A minibinder against the DH domain of myosin-M, one substitution set at a time

The target was the DH domain of the myosin-M heavy chain from Dictyostelium discoideum. DH domains are best known for activating small GTPases of the Rho family.

Target sequence: FRIKIINELIETERDYVRDLNIVVEVFLNPIREKQLLSAKDINSLFSNIEILFSINMNVLKALEKDKDPLCENISVGQTFLDMSHYLKMYTTYCSNQQNALKILEEEKIKNQPFREYLEFCMNDSVCRGLPLNSFIIKPVQRICKYPLLIKETIKFTPNDHPDKPALEEVDKKISDIVQSINEA

The binder was a 67-residue minibinder, and the starting design read as follows.

Starting design: ESLFKELFKAVMRILRREPDSGKPIEELRRFFEKAMDSGDEDDLDEFLDFIEDFLFNSDFDFFFDFR

The two are predicted to dock like this:
Amino acid sequence: FRIKIINELIETERDYVRDLNIVVEVFLNPIREKQLLSAKDINSLFSNIEILFSINMNVLKALEKDKDPLCENISVGQTFLDMSHYLKMYTTYCSNQQNALKILEEEKIKNQPFREYLEFCMNDSVCRGLPLNSFIIKPVQRICKYPLLIKETIKFTPNDHPDKPALEEVDKKISDIVQSINEA
Amino acid sequence: ESLFKELFKAVMRILRREPDSGKPIEELRRFFEKAMDSGDEDDLDEFLDFIEDFLFNSDFDFFFDFR
Repeated sequence: FRIKIINELIETERDYVRDLNIVVEVFLNPIREKQLLSAKDINSLFSNIEILFSINMNVLKALEKDKDPLCENISVGQTFLDMSHYLKMYTTYCSNQQNALKILEEEKIKNQPFREYLEFCMNDSVCRGLPLNSFIIKPVQRICKYPLLIKETIKFTPNDHPDKPALEEVDKKISDIVQSINEA
Repeated sequence: ESLFKELFKAVMRILRREPDSGKPIEELRRFFEKAMDSGDEDDLDEFLDFIEDFLFNSDFDFFFDFR
């Protein structure tokens, strides 16, 4: 069960990083290049998502580097513990989410070139038929999933496993971050 | 450590896109170097706070205005 949970964590992290790349490369960068939104509106809509992308690329890199050929990653807790200070940057993204959605809806109504670009993107197979709205919620969904995956990993990790202390510490830190996000 | 340096590079790319970004770049570098030199969690927290409070949590009319 531990190996299956760790594989789920890694697989879903890979999918999440792919979706962050789509936000940056399919939406953010072309919207900026084409000047479809002002710099202020770009910052309102996307917030610190480029920072989150950088953080999670490194999480995925660390998880994949430590992969055990016998199908067990013994450093998962340490990987998340090492990055736990950086996860508080999700607070900024999540606290801005209502403002981002407001700007997105306003610009879709009043800004025809922007609206047409979003429709073009949704028809592109790389976006899998999903609108920008669906991608920009992904970081909120992801930070809420980490406590669940870490708790399941702890449940099936033996007490004498070298990664157990790190897993327990990171569970506390990430749960505090998620609670802070929910209370804001 | 690797994530700390990669984060600095990512924020530098963001700041360099904007005109008149010299002062925020100098401040970012100062916080980065302080945290690198000390290795202290408090200095790391100050670096992260600068990124969030100054660059992303402030009023967007003020976002790159350091006059």

The site on the target was mostly helical. Its centre was greasy, with Ile51, Ile55, Met83, Tyr86 and Met89, and its surroundings were polar or charged, with Arg32, Glu50, His85 and Lys88. The binder met it with two helices and a loop. From helix 1, Leu3, Leu7, Val11 and Ile14 covered the greasy centre, while Arg17 formed a salt bridge with target Glu50. From helix 3, Leu44 and Leu48 lay against His85 and Tyr86, and Asp45 paired with Lys88. Phe56, in a loop, covered Ser47, Asn48 and Ile51.

The structures and binding effects described here are plausible, but all of them were computed and none was measured. Each variant was compared with the current lead, which at first was the starting design.

1. The first variant carried L7P in helix 1 with D45E and E52V in helix 3. It was predicted to impair binding, so the lead stayed. Leu7 had rested on target Ile51 and Tyr86, Asp45 had bonded to His85 and Lys88, and Glu52 had touched Met89 and hydrogen-bonded to Thr92. The model could not place the variant reliably, so the fate of these contacts is unknown. Proline tends to break helices, which may have contributed, but the three substitutions were not separated.

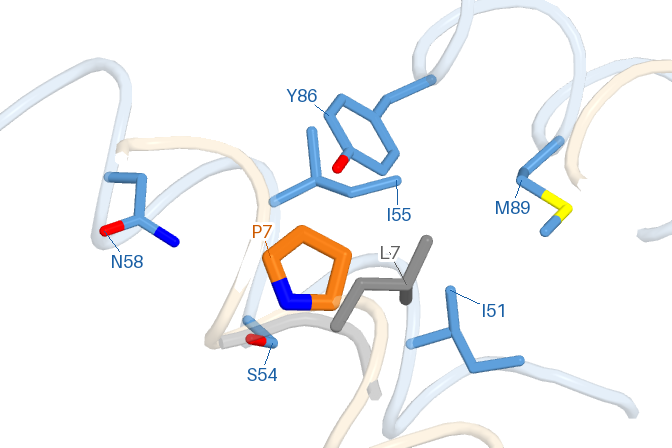
Close-up of L7P, with the old side chain in gray, the new one in orange and target residues including Ile51, Tyr86 and Met89 in blue. These views use one predicted model apiece and draw its polar contacts as dashes; some don't hold up in repeat predictions, and the text doesn't count them.

2. Next came L3R and A10K in helix 1, with D61N in a loop. This variant was expected to be a weaker binder, and it was set aside. Leu3 had packed against target Ile55, Asn58, Met83 and Tyr86, Ala10 had only grazed Ser54, and Asp61 had no lasting contact. No trustworthy pose came back. A plausible reason is that a charged arginine suits that largely greasy pocket poorly, though the other two substitutions may have mattered too.

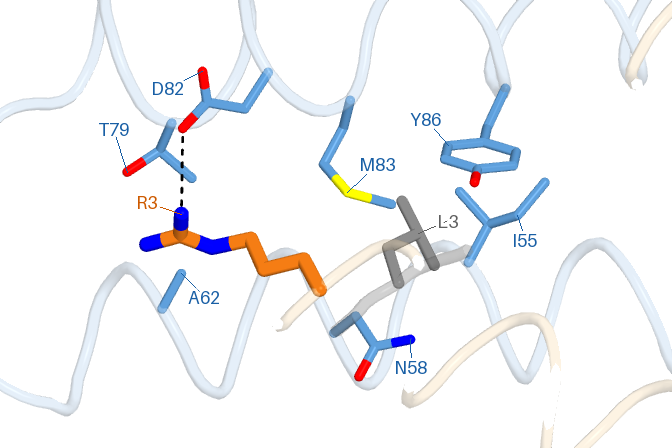
Close-up of L3R, with target residues including Ile55, Asn58, Met83 and Tyr86.

3. The third variant made a single substitution, I14A, in helix 1. It was predicted to be neutral, and the current lead was kept. Ile14 had packed on target Glu50 and Ile51; the much smaller alanine held neither. The whole pose shifted: Val11 lost Ile51 and Arg17 lost Arg32, but Leu3 gained Ser54, Leu48 gained Met89, and the backbone of Phe4 hydrogen-bonded to Tyr86. The gains may have offset the losses.

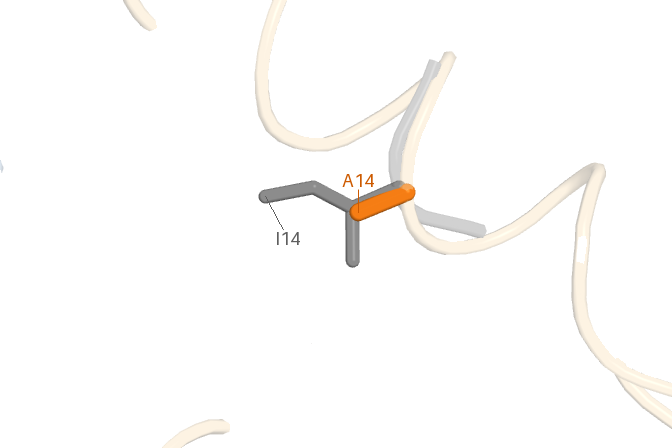
Close-up of I14A, with the old binder laid onto the new pose and no target residue close enough to be drawn.

4. L7V in helix 1 was then combined with E41D and L48W in helix 3. Predicted affinity decreased, and the lead did not change. Before, Leu7 had covered target Ile51 and Tyr86, Glu41 had hydrogen-bonded to His85, and Leu48 had packed on His85 and Tyr86. The new pose was too uncertain to read. All three substitutions kept the general character of the side chain but changed its size, so a poorer fit is one possible reading.

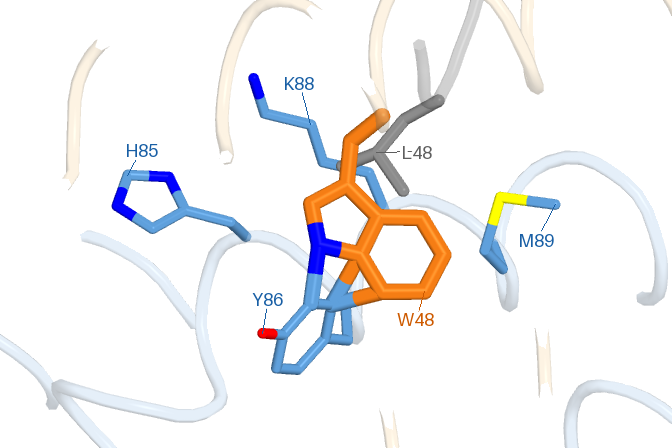
Close-up of L48W, with target residues His85, Tyr86, Lys88 and Met89.

5. The fifth variant held R17K at the end of helix 1, L48K in helix 3 and F63M in a loop. It was predicted to be deleterious and was not carried forward. Arg17 had bridged to target Glu50 while lying close to the like-charged Arg32, Leu48 had packed on His85 and Tyr86, and Phe63 had no steady contact. Again the model was unsure of the pose. Lysine at 48 put a charge where a greasy side chain had been, a likely handicap, but one that was not tested alone.

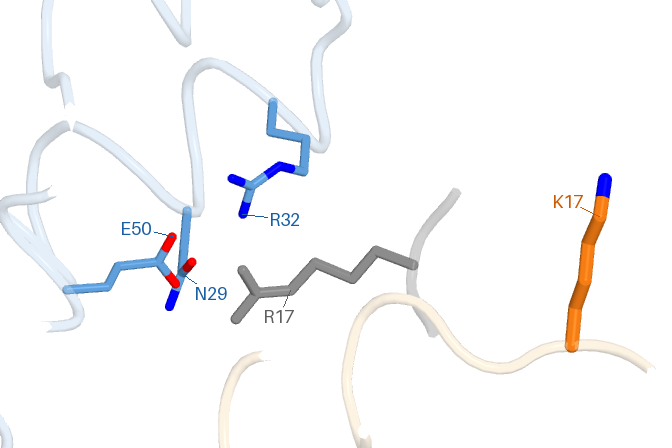
Close-up of R17K, with the variant laid onto the earlier design's pose and target residues Asn29, Arg32 and Glu50.

6. Two serines followed: L7S in helix 1 and E41S in helix 3. The variant was expected to be a weaker binder, leaving the lead in place. Leu7 had lain on target Ile51 and Tyr86, and Glu41 had hydrogen-bonded to His85. Neither serine could be placed with confidence. Serine is small and polar, so it probably offered Ile51 too little greasy surface, although the loss at position 41 may have shared the blame.

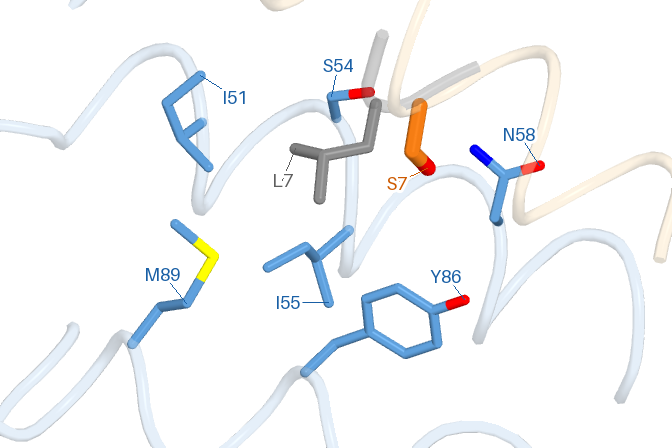
Close-up of L7S, with the variant laid onto the earlier design's pose and target residues including Ile51, Tyr86 and Met89.

7. F4L, near the start of helix 1, was tried alone. It was predicted to improve binding and became the current lead. Phe4 had made only slight contact with target Tyr86; with leucine there, the binder's backbone at position 4 hydrogen-bonded to Tyr86. The smaller side chain may have allowed a closer approach. Still, the same backbone bond had appeared in the neutral I14A variant, so it may not be the whole explanation.

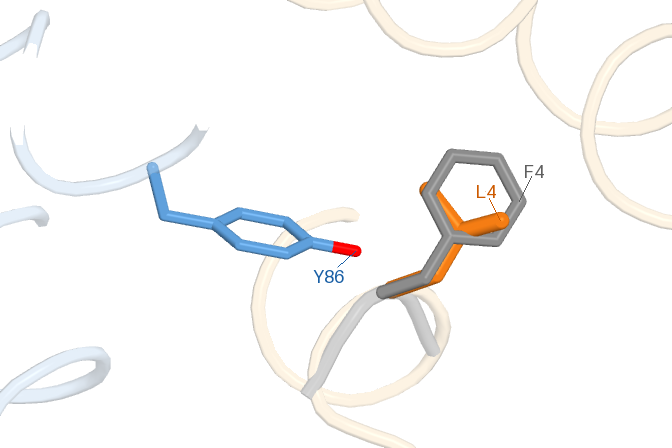
Close-up of F4L, with target residue Tyr86.

8. V11L, in the middle of helix 1, was also a single substitution. It was predicted to impair binding, and the F4L design remained the lead. Val11 had packed on target Ile51. Leucine is just as greasy but larger, and the model no longer gave a dependable pose. Since polarity barely changed, the extra bulk is the likelier problem.

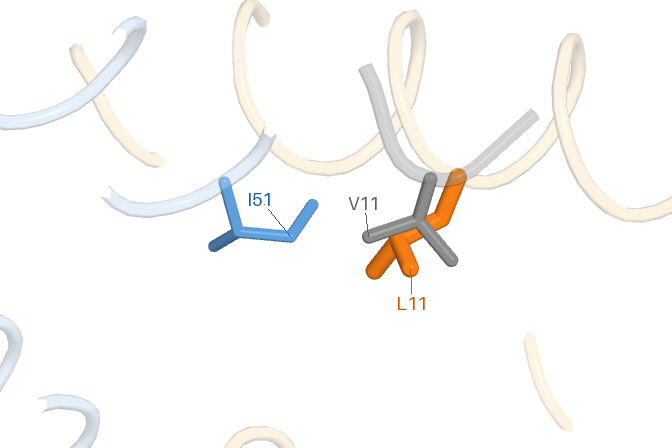
Close-up of V11L, with target residue Ile51.

9. The next variant paired L7F with A10G, both in helix 1. Predicted affinity decreased sharply, and the lead was retained. Leu7 had packed on target Ile51 and Tyr86, while Ala10 had made light contact with Ile51 and Ser54. No reliable placement was obtained. Glycine tends to loosen a helix, which could have hurt, but so could the bulkier phenylalanine, and nothing here tells them apart.

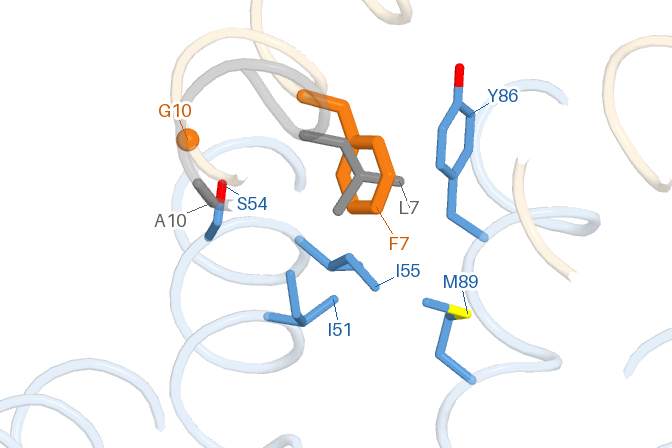
Close-up of L7F and A10G, with target residues Ile51, Ser54, Ile55, Tyr86 and Met89.

10. L3M and A10V came together, again in helix 1. This variant was predicted to improve binding by a large margin, and it took over as the current lead. Leu3 had packed on target Asn58, Met83 and Tyr86; Met3 kept all three and added Ser54 and Ile55. Ala10 had only brushed the target, whereas Val10 packed on Glu50 and Ile51. Ile14 gave up Glu50. More greasy surface at both positions probably helped, in shares that cannot be divided.

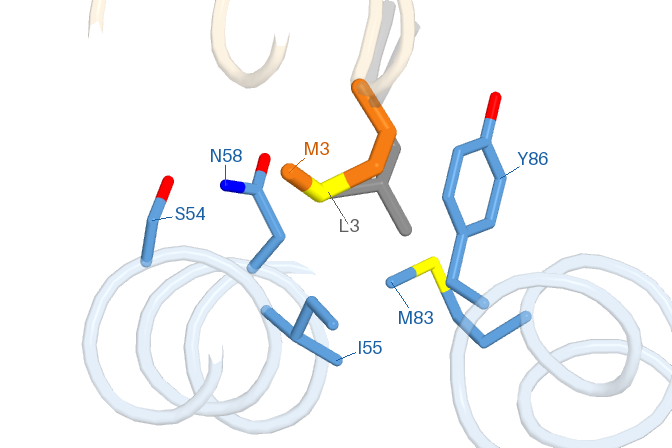
Close-up of L3M, with target residues Ser54, Ile55, Asn58, Met83 and Tyr86.

11. V10Q and I14T then altered two neighbouring contact positions in helix 1. The variant was expected to be a far weaker binder, so the lead stood. Val10 had covered target Glu50 and Ile51, and Ile14 had also packed on Ile51. The model lost confidence in the pose. Both new side chains are polar, and a likely reading is that Ile51 was poorly served by them.

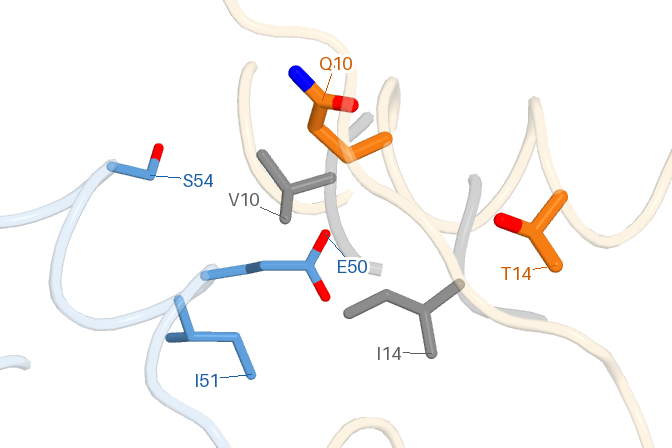
Close-up of V10Q and I14T, with target residues Glu50, Ile51 and Ser54.

12. E6D, a lone substitution in helix 1, kept the charge and shortened the side chain. It was predicted to be strongly deleterious, and it was dropped. Glu6 had lightly touched target Ser54 and Asn58. Asp6 actually gained a hydrogen bond to Asn58, while Met3 lost Ser54. These contacts do not account for so large a drop.

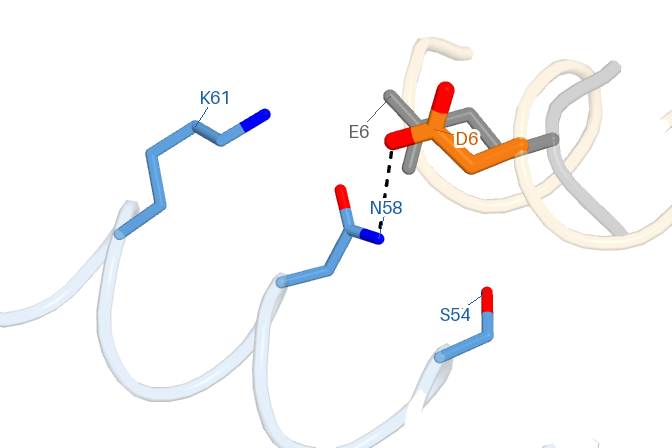
Close-up of E6D, with target residues Ser54, Asn58 and Lys61.

13. E6D returned alongside two loop substitutions, F56D and D65L. Binding was again predicted to be far weaker, with no change of lead. Asp6 once more hydrogen-bonded to target Asn58 and Met3 lost Ser54. Phe56 had packed on Ser47, Asn48, Ile51 and Thr92; Asp56 held none of them, though Leu55 picked up Asn48 and Ile51. Position 65 had no steady contact before or after. Because E6D alone had fared as badly, the cost of F56D remains unclear.

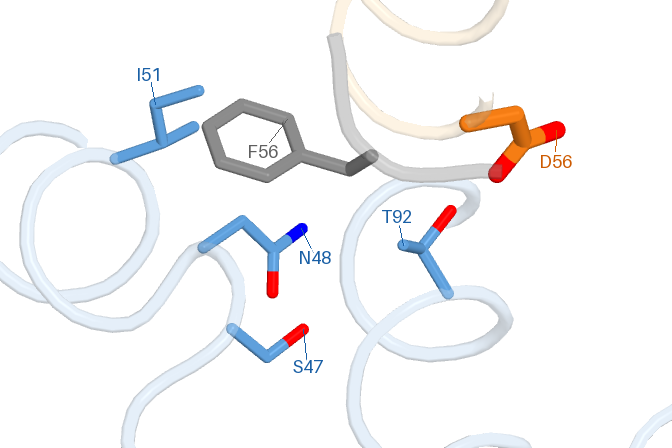
Close-up of F56D, with target residues Ser47, Asn48, Ile51 and Thr92.

14. E6Q in helix 1 was joined by E18R in the loop after it. The pair was predicted to be neutral, and the current lead was kept. Gln6 hydrogen-bonded to target Asn58, where Glu6 had made only light contact. Arg18 had no steady contact, and Glu18 had barely reached Ala39. Ile14 exchanged Ile51 for Glu50, and Phe56 let go of Ile51. The new hydrogen bond may simply have been balanced by lost greasy contact.

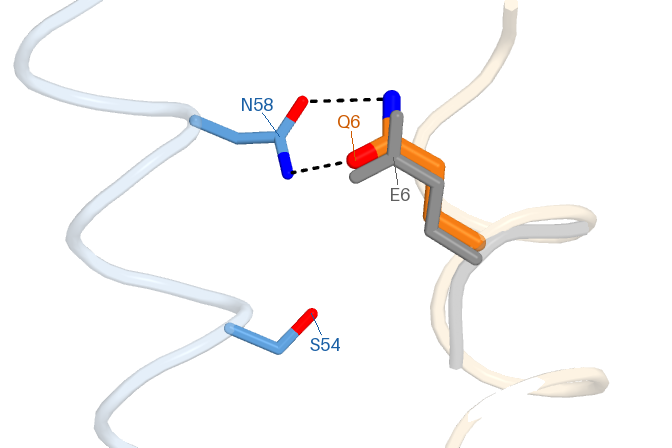
Close-up of E6Q, with target residues Ser54 and Asn58.

15. L48I and E52V in helix 3 were combined with D65L in a loop. The variant was predicted to be beneficial and became the current lead. Ile48 kept target His85 and Tyr86 and added Lys88 and Met89. Val52 stayed on Met89 but gave up Glu52's hydrogen bond to Thr92. Leu65 touched nothing steadily. Elsewhere, Leu7 reached Met89 and Asp49 bridged to Lys88, while Met3 lost Ser54 and Phe56 lost Ser47 and Asn48. Greasy side chains around Met89 probably helped, but the substitutions were not separated.

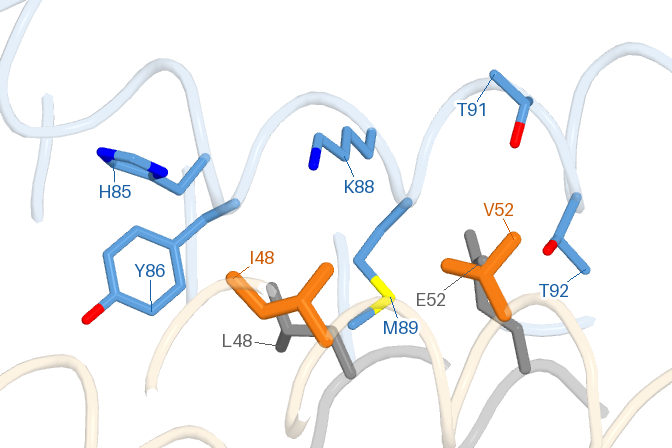
Close-up of L48I and E52V, with target residues His85, Tyr86, Lys88, Met89, Thr91 and Thr92.

16. V52P, in helix 3, was made alone. It was predicted to impair binding, and the lead was unchanged. Val52 had packed on target Met89, a contact Pro52 did not keep. Asp45 gained packing on His85, but Ile48 lost Lys88. Proline's tendency to disturb helices offers a reasonable explanation.

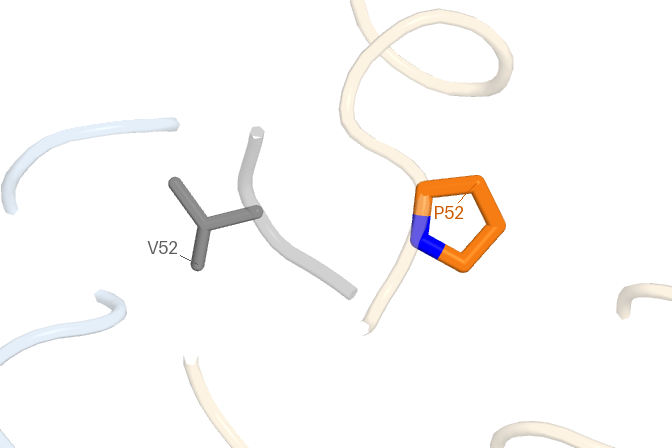
Close-up of V52P, with the old binder laid onto the new pose and no target residue close enough to be drawn.

The overall best was therefore the variant with L48I, E52V and D65L, built on F4L, L3M and A10V. It was predicted to bind far more strongly than the starting design, with a confidently modelled interface.

Final design: ESMLKELFKVVMRILRREPDSGKPIEELRRFFEKAMDSGDEDDLDEFIDFIVDFLFNSDFDFFFLFR

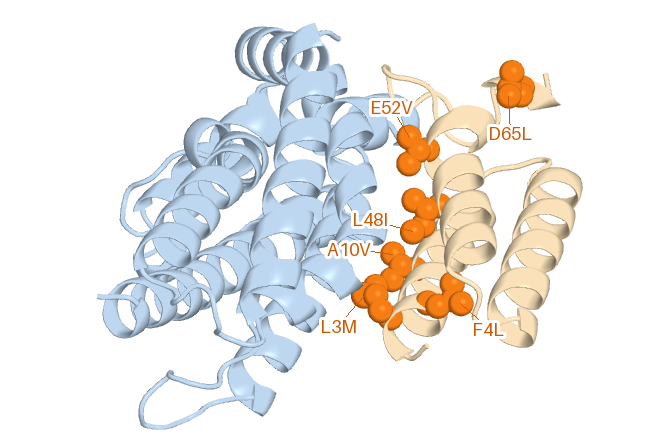
The whole final complex, with the target in pale blue, the binder in pale orange and the side chains that differ from the start as orange spheres.

What, then, does this target want from a binder? The predictions favor a greasy face on helix 1, with Met3, Leu7, Val10, Val11 and Ile14 lying along target Ile51, Ile55, Met83, Tyr86 and Met89. Size matters as well as greasiness: at position 11, leucine fared worse than valine. Position 14 tolerated alanine, while threonine was tried only beside V10Q. Every replacement of Leu7 went with a loss, always in company, so keeping leucine is the cautious choice. Position 4 favors leucine over phenylalanine.

On helix 3, Leu44, Ile48 and Val52 suit His85, Tyr86 and Met89, while Asp45 and Asp49 answer the positive charge of Lys88. Valine at 52 appeared in both a losing and a winning combination, so its support is partial; proline there is best avoided. Arg17 is worth keeping for its salt bridge with Glu50, and Glu41 for its place against His85, though neither was tested alone. In the loops, Phe60 and Phe62 cover Asn43, with Phe60 also reaching Ser47 and Asn48, but neither was varied.

The predictions also advise against aspartate at position 6, despite its hydrogen bond to Asn58, and against polar or charged side chains facing the greasy centre, where the variants carrying them did poorly. A new hydrogen bond, on this evidence, is no guarantee of a better predicted binder.